# Fitting a helical minibinder to MGME1

This site on the human mitochondrial exonuclease MGME1 posed a problem of mixed chemistry. Aromatic rings, leucines and prolines lay among arginines and lysines, so a partner had to cover nonpolar surface while accommodating charges that are costly to remove from water.

Target sequence: VPQNWFPIFNPERSDKPNASDPSVPLKIPLQRNVIPSVTRVLQQTMTKQQVFLLERWKQRMILELGEDGFKEYTSNVFLQGKRFHEALESILSPQETLKERDENLLKSGYIESVQHILKDVSGVRALESAVQHETLNYIGLLDCVAEYQGKLCVIDWKTSEKPKPFIQSTFDNPLQVVAYMGAMNHDTNYSFQVQCGLIVVAYKDGSPAHPHFMDAELCSQYWTKWLLRLEEYTEKKKNQ

Starting binder, 86 residues: SPLEELLKEIEYLLKIVEWLLKEAEELYKKGDPELALWLARMALDLAEEAARLAEETGNPELIRRAKELIERAKELIEEIERALKK

Computed backbone of the complex, before any changes:
């Protein structure tokens, strides 16, 4: 049980934004500050089992590719993920046309993979937008807030080169989503709240992406786990 | 010795599989069958790898433990998949 509990939802906020057809999604800029990001907190509080699996994977990749090959591989994976998020932001932005965008940005297996999900996404309210929790002292950059099958969600897009589970894509994805959600719901830059989450895992080969929907009850359960991870991070930094 | 190092790796891998299955079972019980399925599939992958390594050693106890965990993972996956089809 966390010692510094704080509610994920804000009862003073509506979960129904003012307009059904927003003209421009919010994009709050990320500002430099000294408080930790959601992803840093999660990275620094991995369990021994998660660390073992990640290090084992790294060692096997380095054995196969060499150190320089591994660095090139990870750089390419990062670049592909960045391009995927850029493409999604462009596709989902009503203000941007795609005619003069780099069409190669839109030609990827990952974009093909999410097409069936995108058909169910509407009412985009925020894209690549910063959130900050001033009370709990953490910051994040959420991918998207939009309706999915009629439910307003914080949506997080993940890439996977293979359809098999991978440590970076599994354990903490729900914690990341609810951390963004909790921050957004109490951030004065936002006038509405979101109670549901969606994680979408897209595949490099274009195979249909896997959606993982989380309703309000499930989000509340993961919020408690997020608070424990944040508390662990804070205690670890005090002892350094 | 190389054999002793391999045996230690297999034992720890089996402990990781047990941990993953425990986490998956808890997630399933708490109403997140999607994440539970992901963890159970990861557990199966690792258990099958542990079994292959155990066969190389000829150690019957490690082979038996790995096969038991494979069956446990398969049963959990089937249960979760049935629940997700509803």

All structures and changes in affinity described here were computed, and none was checked by experiment. Each variant was built on the running best and compared with it.

## L to Y at position 35, W to F at position 38

These substitutions lowered predicted affinity, and the starting design stayed the running best. In the binder's second helix, Y35 kept leucine's contacts with target T170 and P174, adding H212 and a hydrogen bond to the T170 backbone. The smaller F38, however, lost tryptophan's contact with target P165, and neighboring binder residues also lost packing, which may have outweighed the gain.

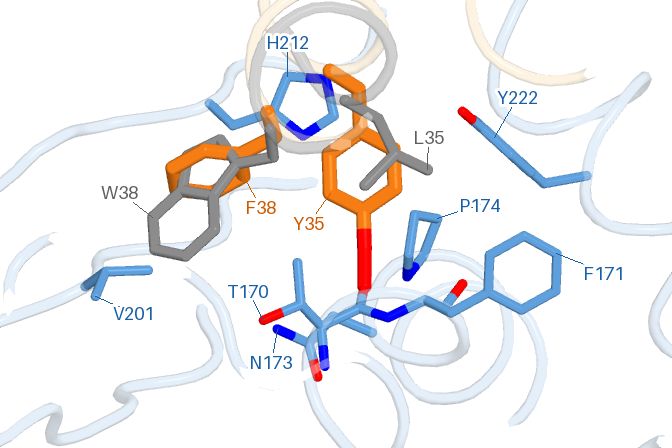
L to Y at position 35 and W to F at position 38 near target T170 and P174, with old side chains gray, new ones orange and target residues blue. Throughout, dashed lines are the polar contacts of just the one model drawn; the text follows the consensus of the predictions, so the two can differ.

## I to A at position 16, W to Y at position 38, L to F at position 46

Predicted affinity was about the same, and nothing was retained. Binder A16, in the first helix, gave up target Q49, and Y38 kept target P165 but lost T170. F46 extended leucine's reach from target L53 to R56 and R60, possibly offsetting those losses.

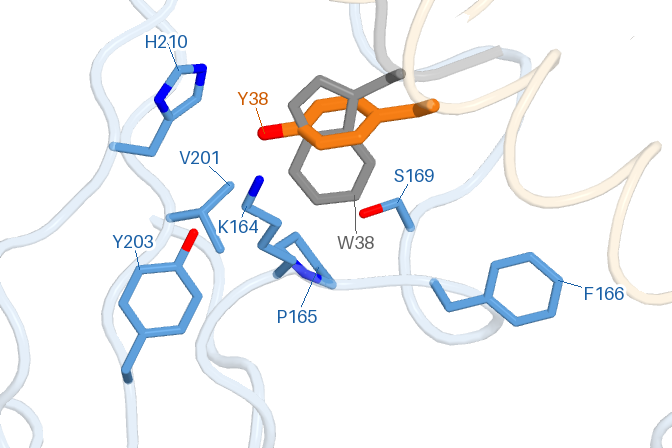
W to Y at position 38 near target P165 and V201.

## W to L at position 19, E to F at position 23, W to Y at position 38

This variant had far lower predicted affinity and was discarded. Binder W19 had covered target Q49 and F171, and W38 target P165 and T170, while E23 had no regular partner. Shrinking both tryptophans may have removed too much surface, but the binder could not be placed reliably enough to tell.

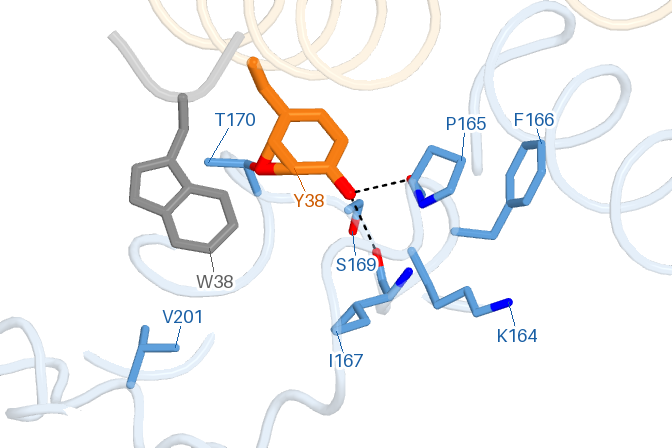
W to Y at position 38 near target P165 and T170.

## E to D at position 26, W to Y at position 38, E to D at position 49

Predicted affinity was again far lower, so the starting design stood. Binder E49 had formed salt bridges with target R56 and R60, whereas E26 had made no consistent contact. Aspartate preserves charge with less reach, but the modeled position was too uncertain to reveal a cause.

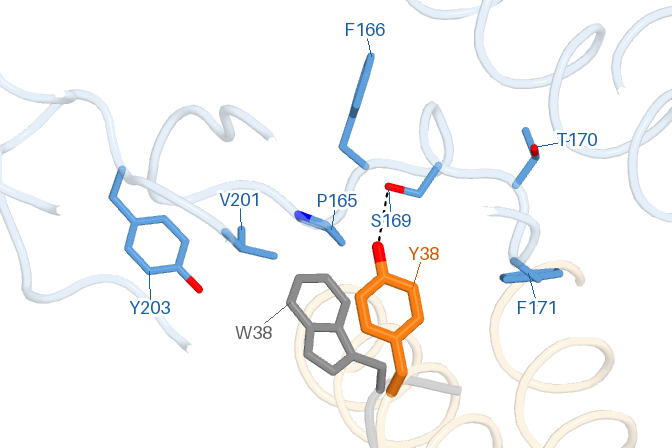
W to Y at position 38 near target P165 and F171.

## K to M at position 30

With methionine, predicted affinity was far higher, making this the running best. The lysine, at the end of the binder's first helix, had sat close to the similarly charged target K225. M30 instead nestled against target Q221, Y222 and K225, and binder E26 gained a salt bridge to K225.

The substitution probably both relieved repulsion and added packing, since methionine is long and flexible like lysine but uncharged. The gain came despite lost contacts elsewhere, including the salt bridge from binder E9 to target R56.

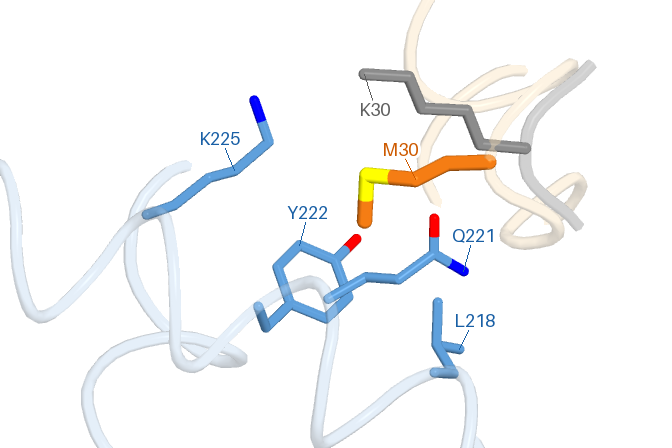
K to M at position 30 near target Q221, Y222 and K225.

## E to L at position 23, M to K at position 30, W to Y at position 38

Predicted affinity fell steeply, and the variant was dropped. It replaced both M30 and W38, which had lain along target P165, F166, I167 and T170. No dependable binding arrangement emerged, although renewed repulsion from target K225 plausibly contributed.

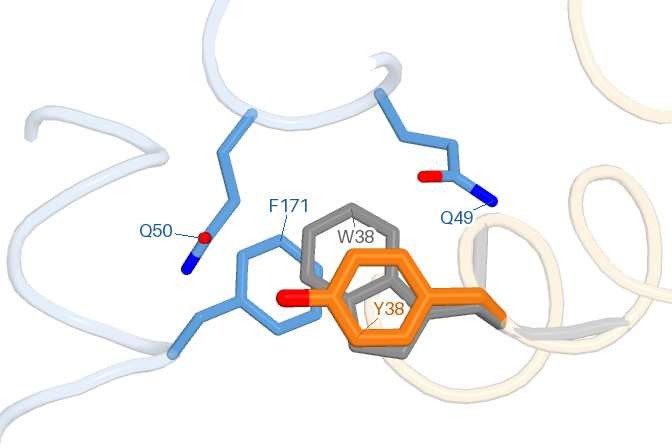
W to Y at position 38 near target Q49 and F171, with the old binder superimposed on the new pose.

## E to Y at position 23, M to K at position 30, W to Y at position 38

This combination also gave far lower predicted affinity and was rejected. A ring at the previously unengaged binder position 23 did not compensate for replacing M30 and W38, and the new contacts could not be trusted.

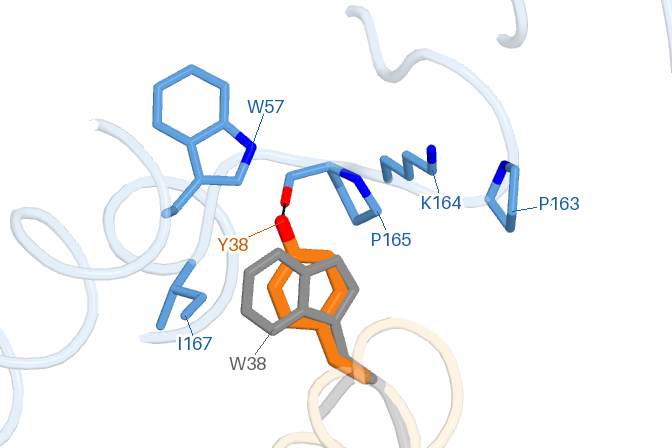
W to Y at position 38 near target W57 and P165, with the old binder overlaid on the new pose.

## M to K at position 30, W to Y at position 38, M to L at position 42

Predicted affinity was far below that of the running best, which was kept. Binder M42 had touched target I167, but where its replacement sat was uncertain. Every variant that defied placement carried Y38, yet it had been tolerated alongside A16 and F46, so it could not take sole blame.

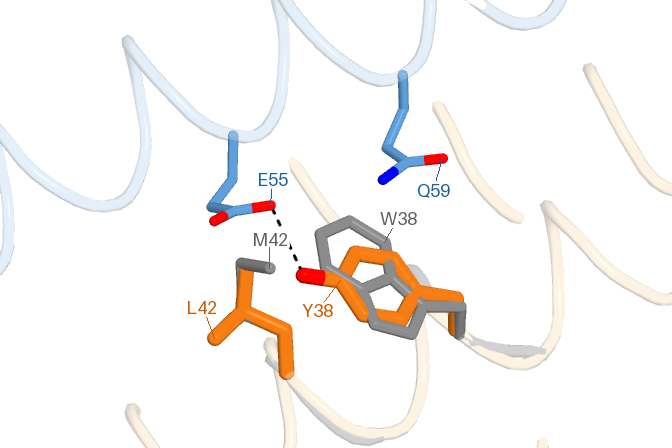
W to Y at position 38 and M to L at position 42 near target E55 and Q59, with the old binder aligned to the new pose.

## I to S at position 16

Serine left predicted affinity essentially unchanged and was not adopted. It kept isoleucine's contacts with target Q49 and L53 but lost F52, while binder E9 regained its salt bridge to target R56. Nonpolar bulk appeared dispensable here.

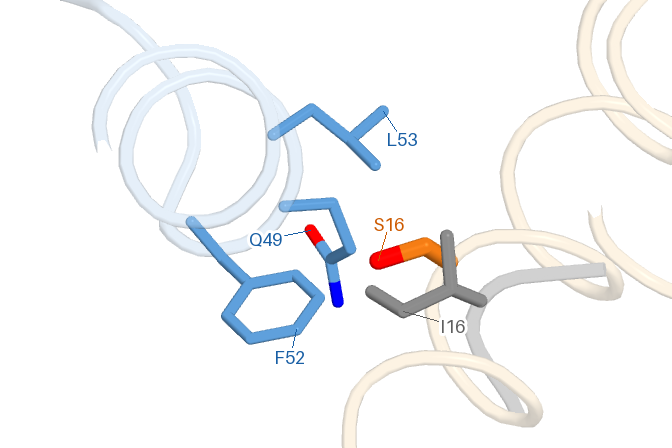
I to S at position 16 near target Q49, F52 and L53.

## K to Q at position 15, E to W at position 34, L to Y at position 35

Predicted affinity was higher, and all three substitutions were carried forward. Binder position 15 had no lasting contact before or after. W34 preserved glutamate's hydrogen bond to target H210 and contact with H212, and also lay against H210. Where leucine had touched only target P174, Y35 added T170, I199 and H212 and hydrogen-bonded to N173. Rings bearing polar groups seemed to suit this partly polar patch, though their separate contributions were unresolved.

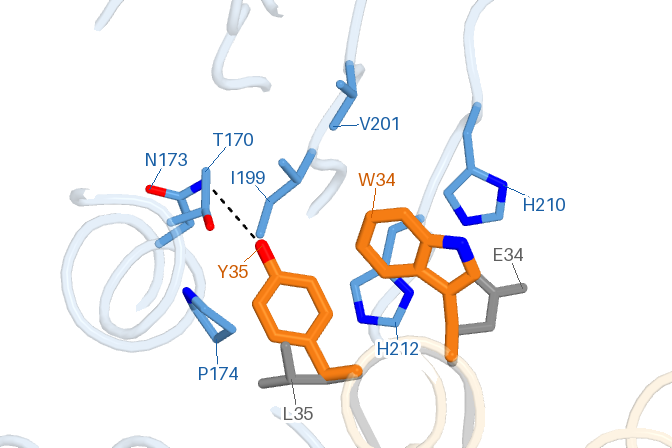
E to W at position 34 and L to Y at position 35 near target N173, H210 and H212.

## I to S at position 16, L to F at position 46

A slight rise in predicted affinity made this pair the running best. Binder S16 again gave up target F52, while F46 spread over target L53, R56 and R60, where leucine had met only R56. A flat ring can rest against arginine side chains, and serine's earlier neutrality hinted that F46 helped, although it was never tested alone.

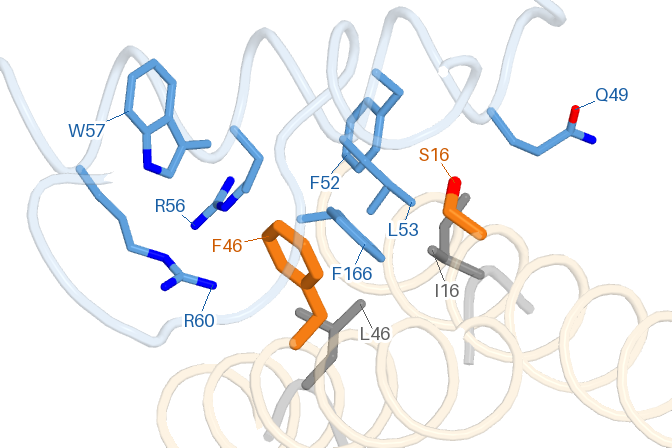
I to S at position 16 and L to F at position 46 near target L53, R56 and R60.

## L to K at position 3, E to D at position 49

Predicted affinity barely moved, and neither substitution was kept. Binder position 3 remained outside the interface. D49 maintained both salt bridges while its packing shifted from target R56 to R60, suggesting that the shorter acid reached far enough.

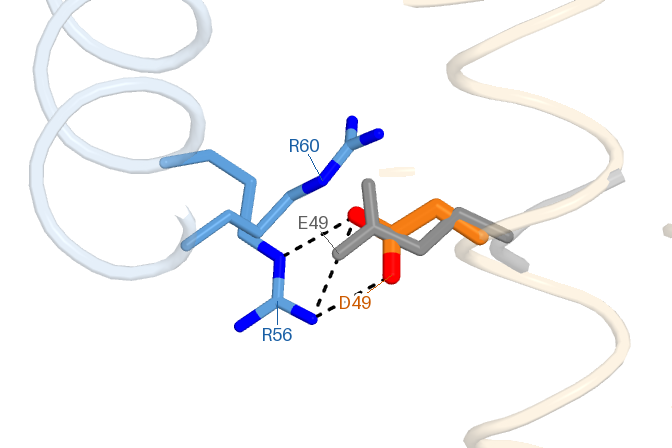
E to D at position 49 near target R56 and R60.

## Y to E at position 12, Y to F at position 35

This variant roughly matched the running best in predicted affinity without replacing it. Binder E12 touched target F52, as tyrosine had. F35 lost the hydrogen bond to the target T170 backbone but stayed against P174 and exchanged N173 for F171, so the hydroxyl seemed inessential.

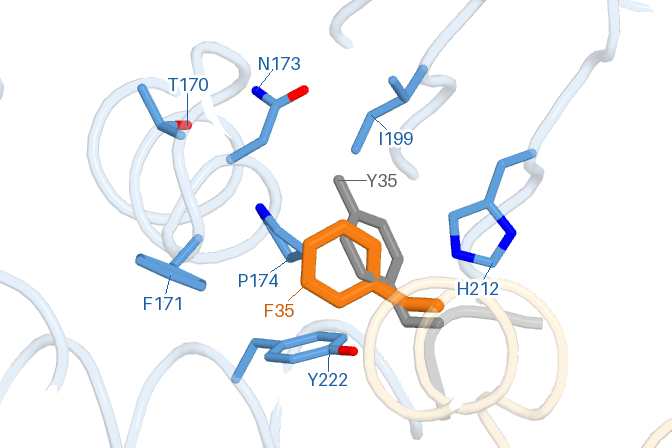
Y to F at position 35 near target T170, F171 and P174.

## Y to E at position 12, E to D at position 49

No appreciable change in predicted affinity followed, and the running best stood. Binder E12 still met target F52, and D49 still paired with both target arginines, consistent with the neutral result.

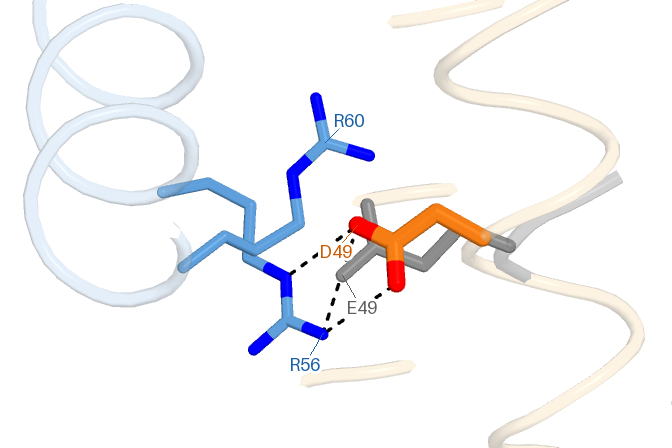
E to D at position 49 beside target R56 and R60.

## Y to I at position 35

Predicted affinity was slightly lower with isoleucine, so tyrosine stayed. I35 touched target P174 and H212 but lost N173 and the bond to T170, and binder W34 lost its hydrogen bond to target H210. Since phenylalanine had been tolerated, ring shape may have mattered more than the hydroxyl.

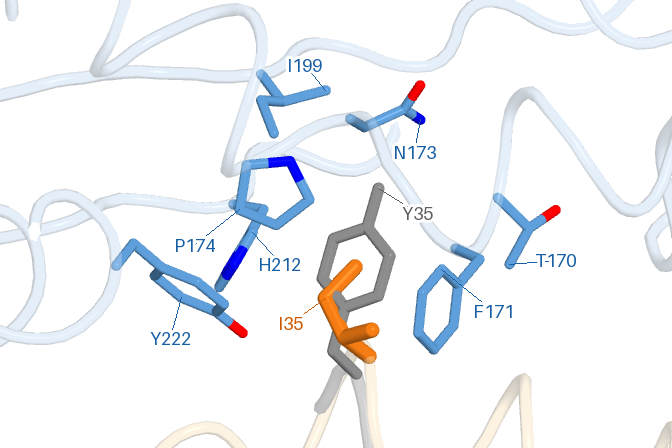
Y to I at position 35 near target P174 and H212.

## Y to T at position 12, E to D at position 49

Together these gave slightly higher predicted affinity and became the running best. Binder T12 kept the contact with target F52, D49 kept both salt bridges, and L20 now reached target L53. Because D49 with E12 had been neutral, threonine may have made the difference, but the contacts did not show why.

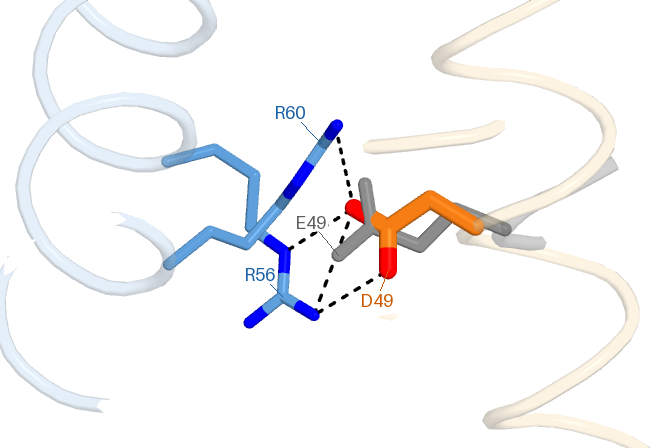
E to D at position 49 with target R56 and R60.

## D to T at position 32

Threonine lowered predicted affinity and was set aside. From the loop between the binder's first two helices, D32 had hydrogen-bonded to target H212 and Y222. T32 retained packing against target L218 and Y222 but bonded only to Y222, and binder M30 lost hold of target Q221. The carboxylate probably bridged two partners better than a single hydroxyl could.

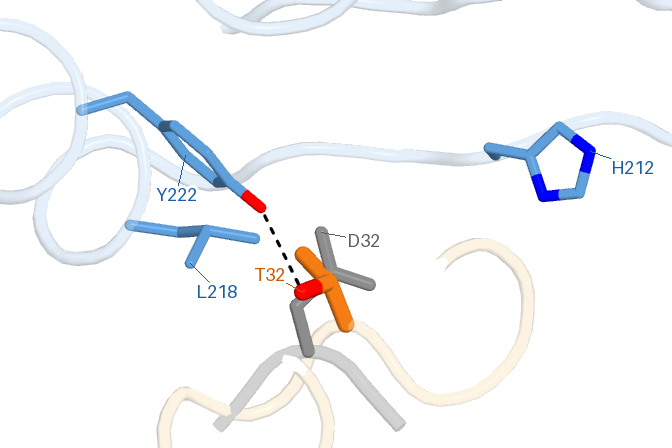
D to T at position 32 near target H212, L218 and Y222.

## The accumulated substitutions

The best design overall carried T12, Q15, S16, M30, W34, Y35, F46 and D49. Its interface was modeled with confidence, and its predicted affinity was far higher than at the start.

Final sequence: SPLEELLKEIETLLQSVEWLLKEAEELYKMGDPWYALWLARMALDFAEDAARLAEETGNPELIRRAKELIERAKELIEEIERALKK

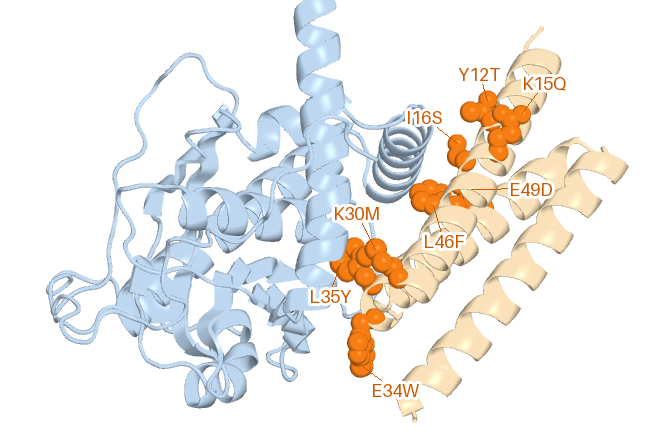
The final complex, with the target pale blue, the binder pale orange and substituted side chains as orange spheres.

## What the target asked of a binder

The predictions most clearly favored an uncharged, flexible methionine at binder position 30, against target Y222 and K225, and an aspartate at position 32 linking target H212 and Y222. They also favored a ring at position 35 over target P174, in company with W34 against the target histidines. Tryptophans remained at binder positions 19 and 38, and no variant replacing either improved the prediction.

Facing target R56 and R60, either acid served at binder position 49, with weaker support for phenylalanine at 46. Positions 12 and 16 accepted small polar side chains. The predictions argued against a positive charge at position 30, losing the carboxylate at 32 or the ring at 35 and, less certainly, shrinking the tryptophans at 19 and 38.